# Designing a minibinder for a cyanobacterial XRE regulator

The target is an XRE-family transcriptional regulator from Cyanophyceae, or possibly one domain of it. Its binding site is largely helical and mixes exposed hydrophobic side chains with acidic ones.

Target sequence: MTRTTNQNLTDITDIFPFVIKTEEQYNKALSITESLFFKENRNQEEEKALDVWTVLIEMYENQQFSPGSEATPVSTLNTLMESQGITQADLVREGIGSSGVVSEIVNNKRTISNKQAKKLAEIFHVSPEVFIHFD

Starting binder, 75 residues: MKKTKKEIARALWEIRKEADEKIGVNFPLSSIIRAYKDGDLLKYIAKAYDYASNHYGKSPEAREEILEKLKELAQ

In silico complex, binder last:
């Protein structure tokens, strides 16, 4: 009885590595990696598993996002709103769009159009290029 | 201020979870692991701060909390 409970603490090595293609798979891989990374006194099998899972999550992360200094049009908009005290209701009043459209823009669910970028530039006194996405 | 490498890595791991849940920002977890091994955790924290500062997501209040935690961790 007691010996089998110790094996349950290492059951994560029984999960065969897989190429990560979905967010669900990514979240599972993160959980496995967390268990391995913070485990005290990893055995050789656990060390190998940690190395493999680290590579697999890195591959997915490199395709999906980069942390760093890159600003996006939406991140810039949110920064300017916070610093100048401009609310979503103010943007609706200024004609950026309906409350639903403005909400989707500030939550990164809708792209800022060139027309909206020009209006935002006037509101915040910046170049419209900060709000324009270039393909 | 006198946190060990392991304590910093655990704090970053928890901050990453919080950012994902509360503002939808996914810091690269693989970068925490590699920064830990290479002793570059402060460099990683600076990158995470910059990324979070440019991404508001769902909650400006949660974003500010995350930025404060990253700032404290970098001291």

Initially, the binder's first helix lays Trp13 against target Phe37 and Phe38. A loop passes target Phe65, and the second helix meets target Asp51, Glu58 and Glu61.

Every structure and binding outcome here is computed rather than measured. Each step makes one or more swaps in the incumbent, the best binder so far.

## Step 1

Problem: Is the binder predicted to be worse after R10K than the starting design?

Solution: No, it is predicted to bind about the same, and the start remains the incumbent. The binder shifts, but lysine rests against target Phe38 as arginine does. Either long side chain can apparently cover the ring.

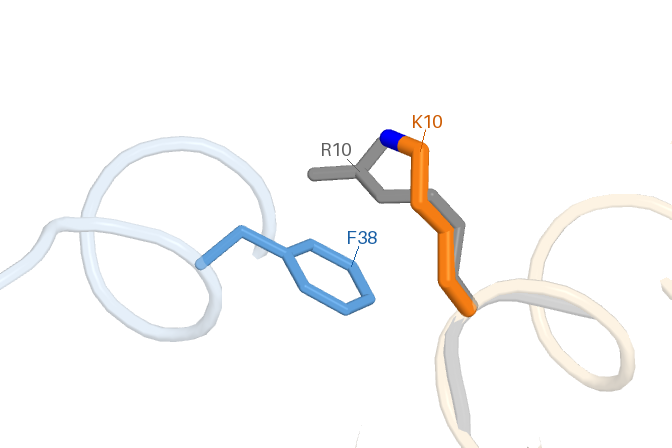
R10K beside target Phe38, with the old binder overlaid on the new pose, the old side chain gray, the new orange and the target blue. In every panel, a dashed line is a polar contact in that particular model; the text counts only contacts that most of the models share.

## Step 2

Problem: Are A9N, I33V and D50T likely to strengthen binding?

Solution: No, they are predicted to weaken it and are dropped. The variant cannot be placed reliably. In the incumbent, binder Ala9 and Ile33 touch target Phe37, while binder Asp50 has no lasting partner. Adding polarity and removing bulk around that ring may hurt, though no swap is isolated.

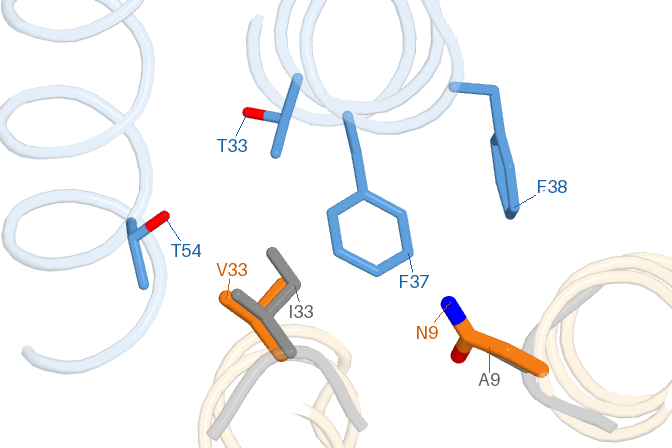
I33V and A9N overlaid on the earlier pose, near target Thr33, Phe37, Phe38 and Thr54.

## Step 3

Problem: Is there any binding penalty from A9M, R10M and R34K?

Solution: None is predicted, and no bonus either, so the incumbent stays. In a shifted pose, binder Met9 reaches target Phe38 as well as Phe37, and binder Met10 stays against Phe38. Binder position 34 loses its salt bridge to target Glu58, while binder Lys6 gains one to target Glu40. Gains and losses may cancel.

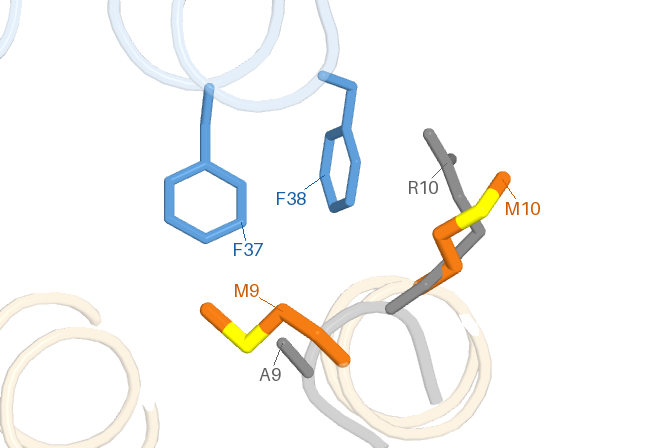
A9M and R10M beside target Phe37 and Phe38.

## Step 4

Problem: Do F27L, D50A and Y51Q make a worse binder than the incumbent?

Solution: No, it is predicted to bind better and becomes the incumbent. None of the old side chains holds a steady target contact. After a shift in pose, the binder's loop residue Leu27 grazes target Phe65 and its third-helix Gln51 grazes target Glu70, while its Ala50 has no firm partner.

Such faint contacts do not explain the gain. Shedding aromatic bulk and a negative charge may help the binder settle on an acidic surface.

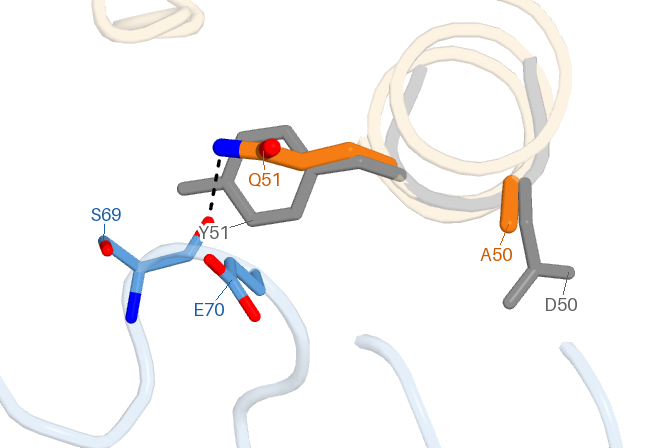
Y51Q and D50A near target Ser69 and Glu70, with the old binder overlaid on the new pose.

## Step 5

Problem: Is E14K likely to strengthen binding?

Solution: No, it is predicted to be neutral and is not kept. The swap removes a first-helix negative charge near target Glu34, but binder Lys17 loses its salt bridge to that glutamate. Lost attraction may offset the relieved repulsion.

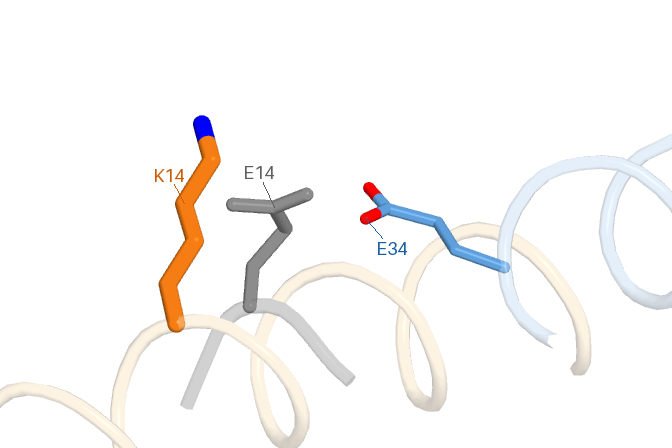
E14K near target Glu34.

## Step 6

Problem: Is there any binding penalty from R10N, K17H and N26I?

Solution: Yes, a large predicted penalty, so the incumbent stays. Beforehand, binder Arg10 lies against target Phe38, binder Lys17 pairs with target Glu34, and binder Asn26 meets target Phe65. The variant has no dependable placement. Losing long, positive side chains from the first helix is a plausible cause, but the loop swap could contribute.

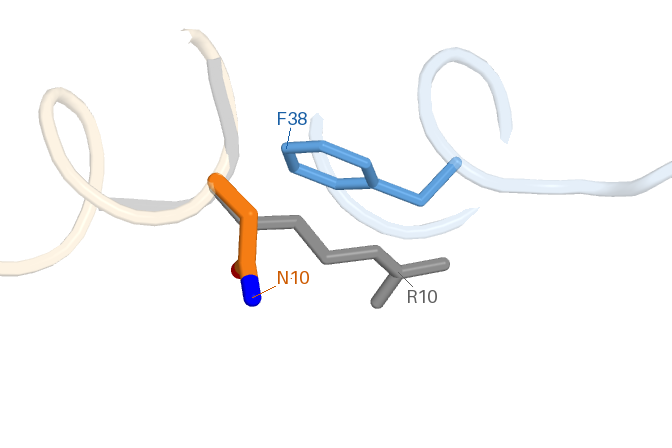
R10N overlaid on the earlier pose, beside target Phe38.

## Step 7

Problem: Is the binder worse after L29V than the incumbent?

Solution: No, modelled binding improves, and the swap is carried forward. At the start of the second helix, valine keeps leucine's contact with target Leu30 and its backbone hydrogen bond to target Glu61, and also meets target Ile57. The compact, branched side chain seems to fit this hydrophobic patch better.

Elsewhere, binder Ala9 reaches target Phe38 and binder Tyr49 hydrogen-bonds to target Glu82, although binder Asp20 approaches the like-charged target Glu23.

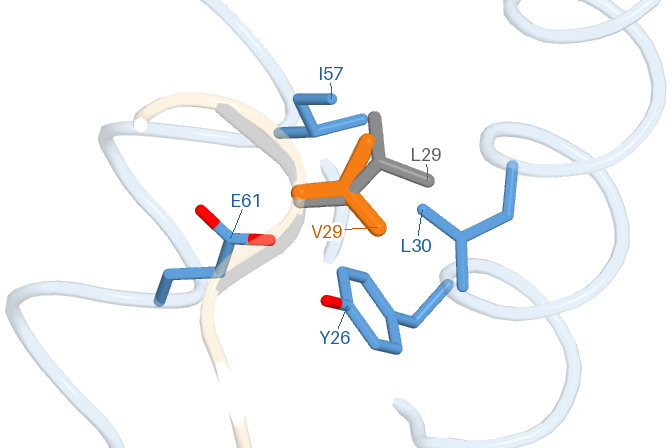
L29V among target Tyr26, Leu30, Ile57 and Glu61, with the old binder overlaid on the new pose.

## Step 8

Problem: Is S30D likely to strengthen binding?

Solution: No, it is predicted to weaken binding greatly and is dropped. Binder Ser30 nestles against target Ile57 and Glu58 and hydrogen-bonds to target Glu61 through both backbone and side chain. Aspartate keeps the backbone bond but loses the side-chain bond and the Ile57 contact. Its negative charge sits beside both glutamates, so repulsion is a likely cause. Farther away, binder Tyr49 and Lys71 release target Glu82 and Ser83, respectively.

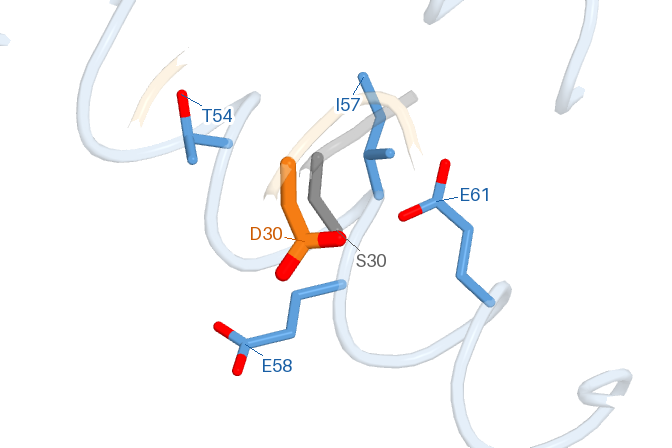
S30D among target Thr54, Ile57, Glu58 and Glu61.

## Step 9

Problem: Do N26R, K43S and S53K carry any binding penalty?

Solution: None; they bring a predicted bonus, and this variant becomes the incumbent. In the binder's loop, Arg26 keeps the contact with target Phe65 and adds a salt bridge to target Glu23. In its third helix, Ser43 gives up lysine's bridge to target Glu129 and only skims target Val126, Ser127 and Val130, while Lys53 newly brushes target Glu82. Binder Lys17 loses its bridge to target Glu34.

The new loop pairing is an appealing explanation, but the gain belongs to the swaps together.

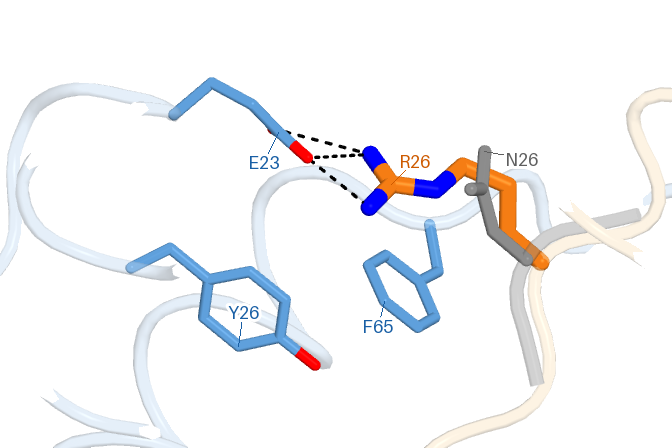
N26R near target Glu23, Tyr26 and Phe65.

## Step 10

Problem: Is the binder worse after R34Y, Y49M and S59N than the incumbent?

Solution: Yes, it is predicted to bind worse and is set aside. Binder Tyr34 trades the salt bridge with target Glu58 for a hydrogen bond and close contact with target Thr54 and Glu58. Binder Met49 touches target Thr79 as tyrosine does, and binder position 59 has no steady partner either way. These contacts do not reveal which swap hurts.

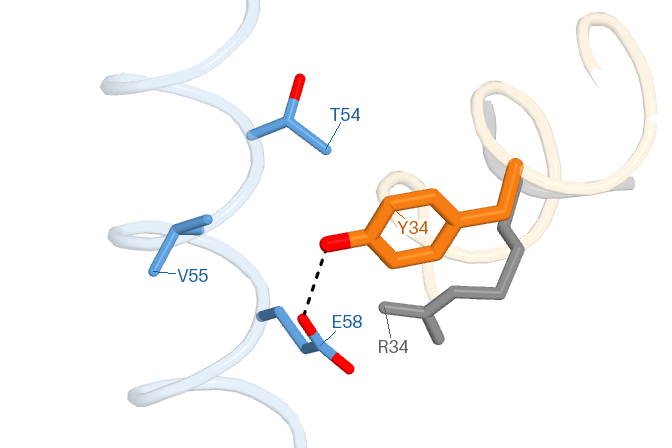
R34Y near target Thr54, Val55 and Glu58.

## Step 11

Problem: Are K6H, S30N and A46W likely to strengthen binding?

Solution: No, computed binding weakens, and the incumbent stays. Binder His6 sits more firmly on target Phe38, binder Trp46 extends beyond target Leu80 to Ser83 and Val126, and binder Ala50 reaches target Thr76. Binder Asn30 keeps its hydrogen bonding to target Glu61 but loses target Ile57. Despite the added contacts, larger side chains may fit poorly at binder position 30 or 46.

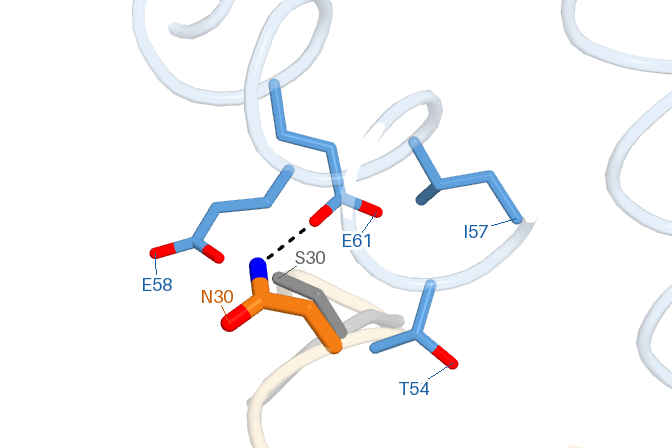
S30N among target Thr54, Ile57, Glu58 and Glu61.

## Step 12

Problem: Is there any binding penalty from R16I, R26F and Q51M?

Solution: Yes, a penalty is predicted, so none is kept. Binder Phe26 leaves target Glu23 and Phe65 for target Tyr26, Glu61 and Gln64. Binder position 16 loses a light touch on target Leu30, and position 51 moves from target Ser69 to Ala71. Losing the loop's salt bridge may matter, even though binder Lys17 pairs again with target Glu34.

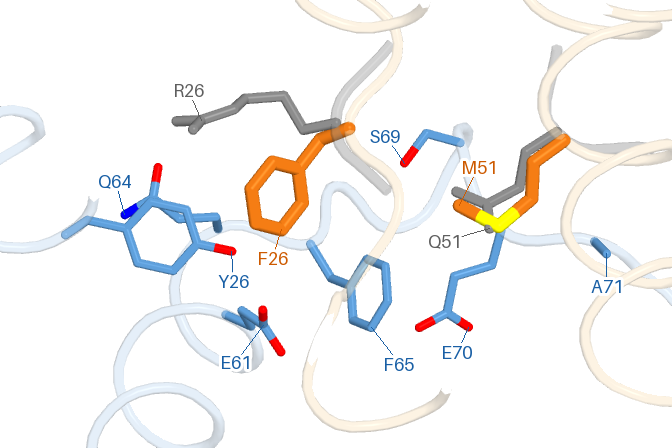
R26F and Q51M near target Tyr26, Glu61, Gln64, Phe65, Ser69 and Ala71.

## Step 13

Problem: Does R34Y alone make a worse binder than the incumbent?

Solution: No, predicted binding is about the same, and arginine stays. Tyrosine again leans on target Thr54 and Glu58 and hydrogen-bonds to the latter, apparently making up for the salt bridge. The loss in step 10 therefore probably involves Y49M, S59N or the combination.

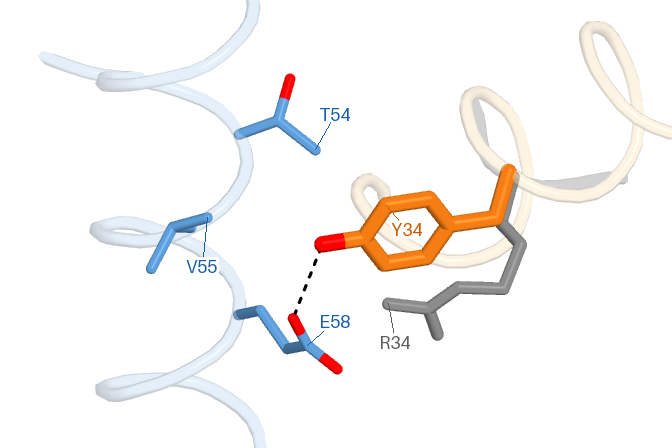
R34Y alone, beside target Thr54, Val55 and Glu58.

## Step 14

Problem: Are E14D, K37L and L42Q likely to strengthen binding?

Solution: No, the prediction is neutral, and the incumbent stays. Binder Asp14 avoids the like-charge encounter with target Glu34, while binder Leu37 forfeits the salt bridge to target Asp51. Binder Gln42 exchanges hydrophobic contact with target Leu80 and Val126 for glancing contact with target His125 and Val126. Either the effects balance or these contacts contribute little.

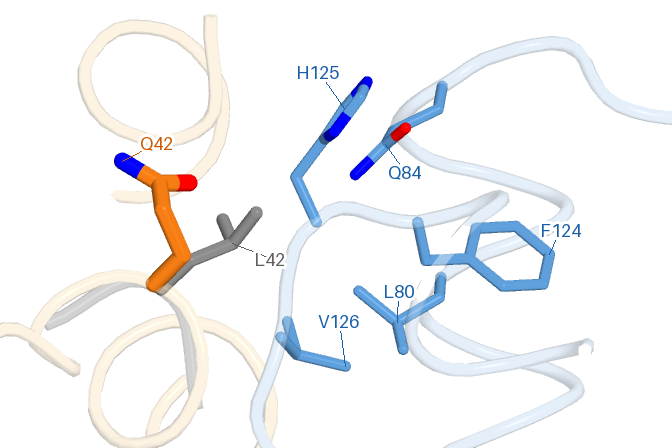
L42Q near target Leu80, His125 and Val126.

## Step 15

Problem: Do K6E, R10K and P28K carry any binding penalty?

Solution: None is computed, and no bonus either, so they are not kept. Binder Lys28 retains proline's contacts with target Glu61 and Phe65, adding a hydrogen bond to target Asn62 and a salt bridge to target Glu70. However, binder position 10 loses its bridge to target Glu34, and binder Val29 and Ser30 leave target Ile57. Binder position 6 still only brushes target Phe38. The trade appears even.

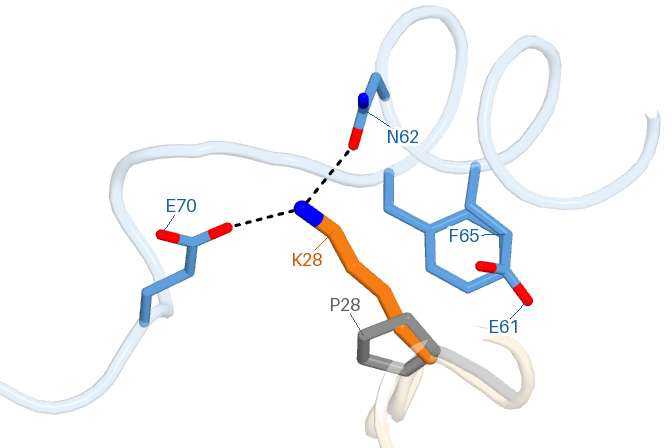
P28K among target Glu61, Asn62, Phe65 and Glu70.

## Step 16

Problem: Is the binder worse after P28M, I33T and A46S than the incumbent?

Solution: Yes, it is predicted to bind far worse and is dropped. Binder Met28 loses target Phe65. Binder Thr33 still touches target Phe37 and now hydrogen-bonds to target Thr54, while binder Ser46 leaves target Leu80 to hydrogen-bond with target Ser75 and Thr76.

The binder shifts, gaining contacts with target Glu70, Glu82 and Ser83, but its Val29 and Ser30 lose target Ile57. The new polar bonds seem a poor substitute for hydrophobic fit, and removing proline may loosen the loop.

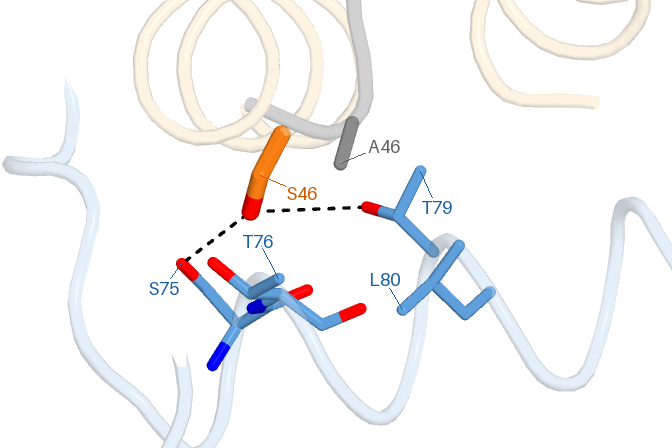
A46S near target Ser75, Thr76, Thr79 and Leu80.

## Step 17

Problem: Are V29L, S43K and Q51Y likely to strengthen binding?

Solution: No, these returns to the starting residues weaken predicted binding, so the incumbent stays. Binder Leu29 and Ser30 lose target Ile57, binder Lys43 only grazes target Val130, and binder position 51 moves from target Ser69 to Gly68. The result agrees with valine's advantage in step 7, although the other swaps may share the blame.

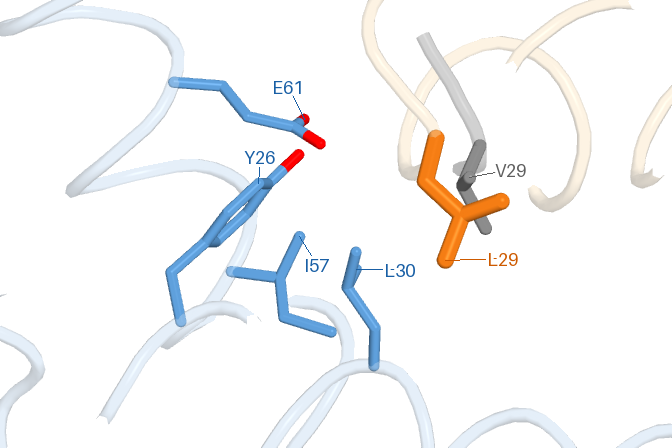
V29L among target Tyr26, Leu30, Ile57 and Glu61.

## Step 18

Problem: Is there any binding penalty from R10L, R26E and Y36N?

Solution: Yes, there is a predicted penalty, and the swaps are dropped. The new side chains still touch target Phe38, Phe65 and Phe37, respectively, but the arginine salt bridges to target Glu34 and Glu23 disappear. A more negative binder probably suits this acidic surface less well, and binder Asn36 offers less hydrophobic surface than tyrosine.

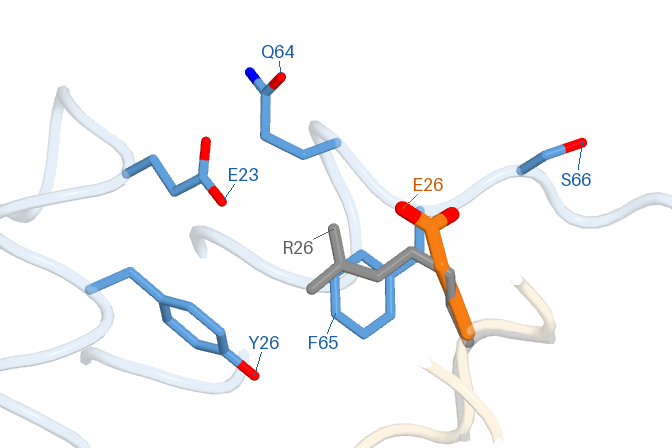
R26E near target Glu23, Tyr26 and Phe65.

## Step 19

Problem: Do K6E, R26S and Q51F make a worse binder than the incumbent?

Solution: Yes, predicted binding is far worse, and the incumbent stays. Binder Ser26 keeps target Phe65 but loses the bridge to target Glu23. Binder Glu6 loses a faint contact with target Phe38, and binder Phe51 only skims target Ser69. Binder Arg10 and Ser30 also release target Glu34 and Ile57, respectively, suggesting a disturbance that spreads beyond the swapped positions.

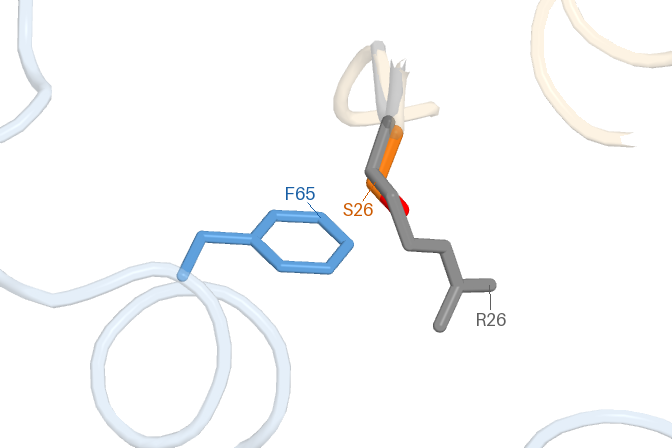
R26S beside target Phe65, with the old binder overlaid on the new pose.

## The final design

The overall best comes from step 9 and carries N26R, F27L, L29V, K43S, D50A, Y51Q and S53K. It is predicted to bind far better than the start, with a confidently modelled interface.

Final sequence: MKKTKKEIARALWEIRKEADEKIGVRLPVSSIIRAYKDGDLLSYIAKAYAQAKNHYGKSPEAREEILEKLKELAQ

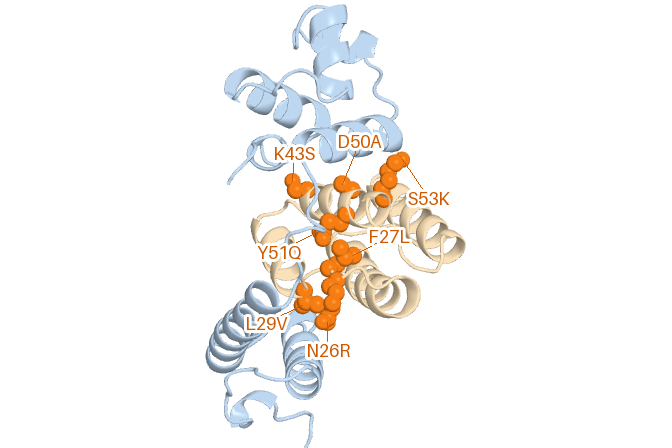
The final complex, with the target pale blue, the binder pale orange and side chains that differ from the start as orange spheres.

## What this target wants

The predictions favor hydrophobic cover for target Phe37 and Phe38, supplied by binder Ala9, Trp13, Ile33, Tyr36 and the long side chain of Arg10. Binder Trp13 is never swapped, so its importance is inferred from contacts alone.

The clearest preferences lie where the binder's second helix meets target Ile57 and Glu61. Valine is favored over leucine at binder position 29, and a small, neutral hydrogen-bond donor, serine, is favored at 30. In the loop, binder Arg26 reaches both target Glu23 and Phe65. Every variant that replaces it fares worse, though always alongside other swaps. Binder position 34 accepts either arginine or tyrosine against target Glu58.

Along the third helix, the favored design sets Ala46 against target Leu80, Tyr49 against target Thr79, Ala50 against target Ala71 and Ser75, and Gln51 against target Ser69. The evidence for these choices comes only from combined swaps.

The predictions argue most directly against aspartate at binder position 30. More tentatively, they discourage stripping positive charge from the first helix and loop together, or making the binder residues around target Phe37 more polar. Extra contacts alone do not reliably improve predicted binding.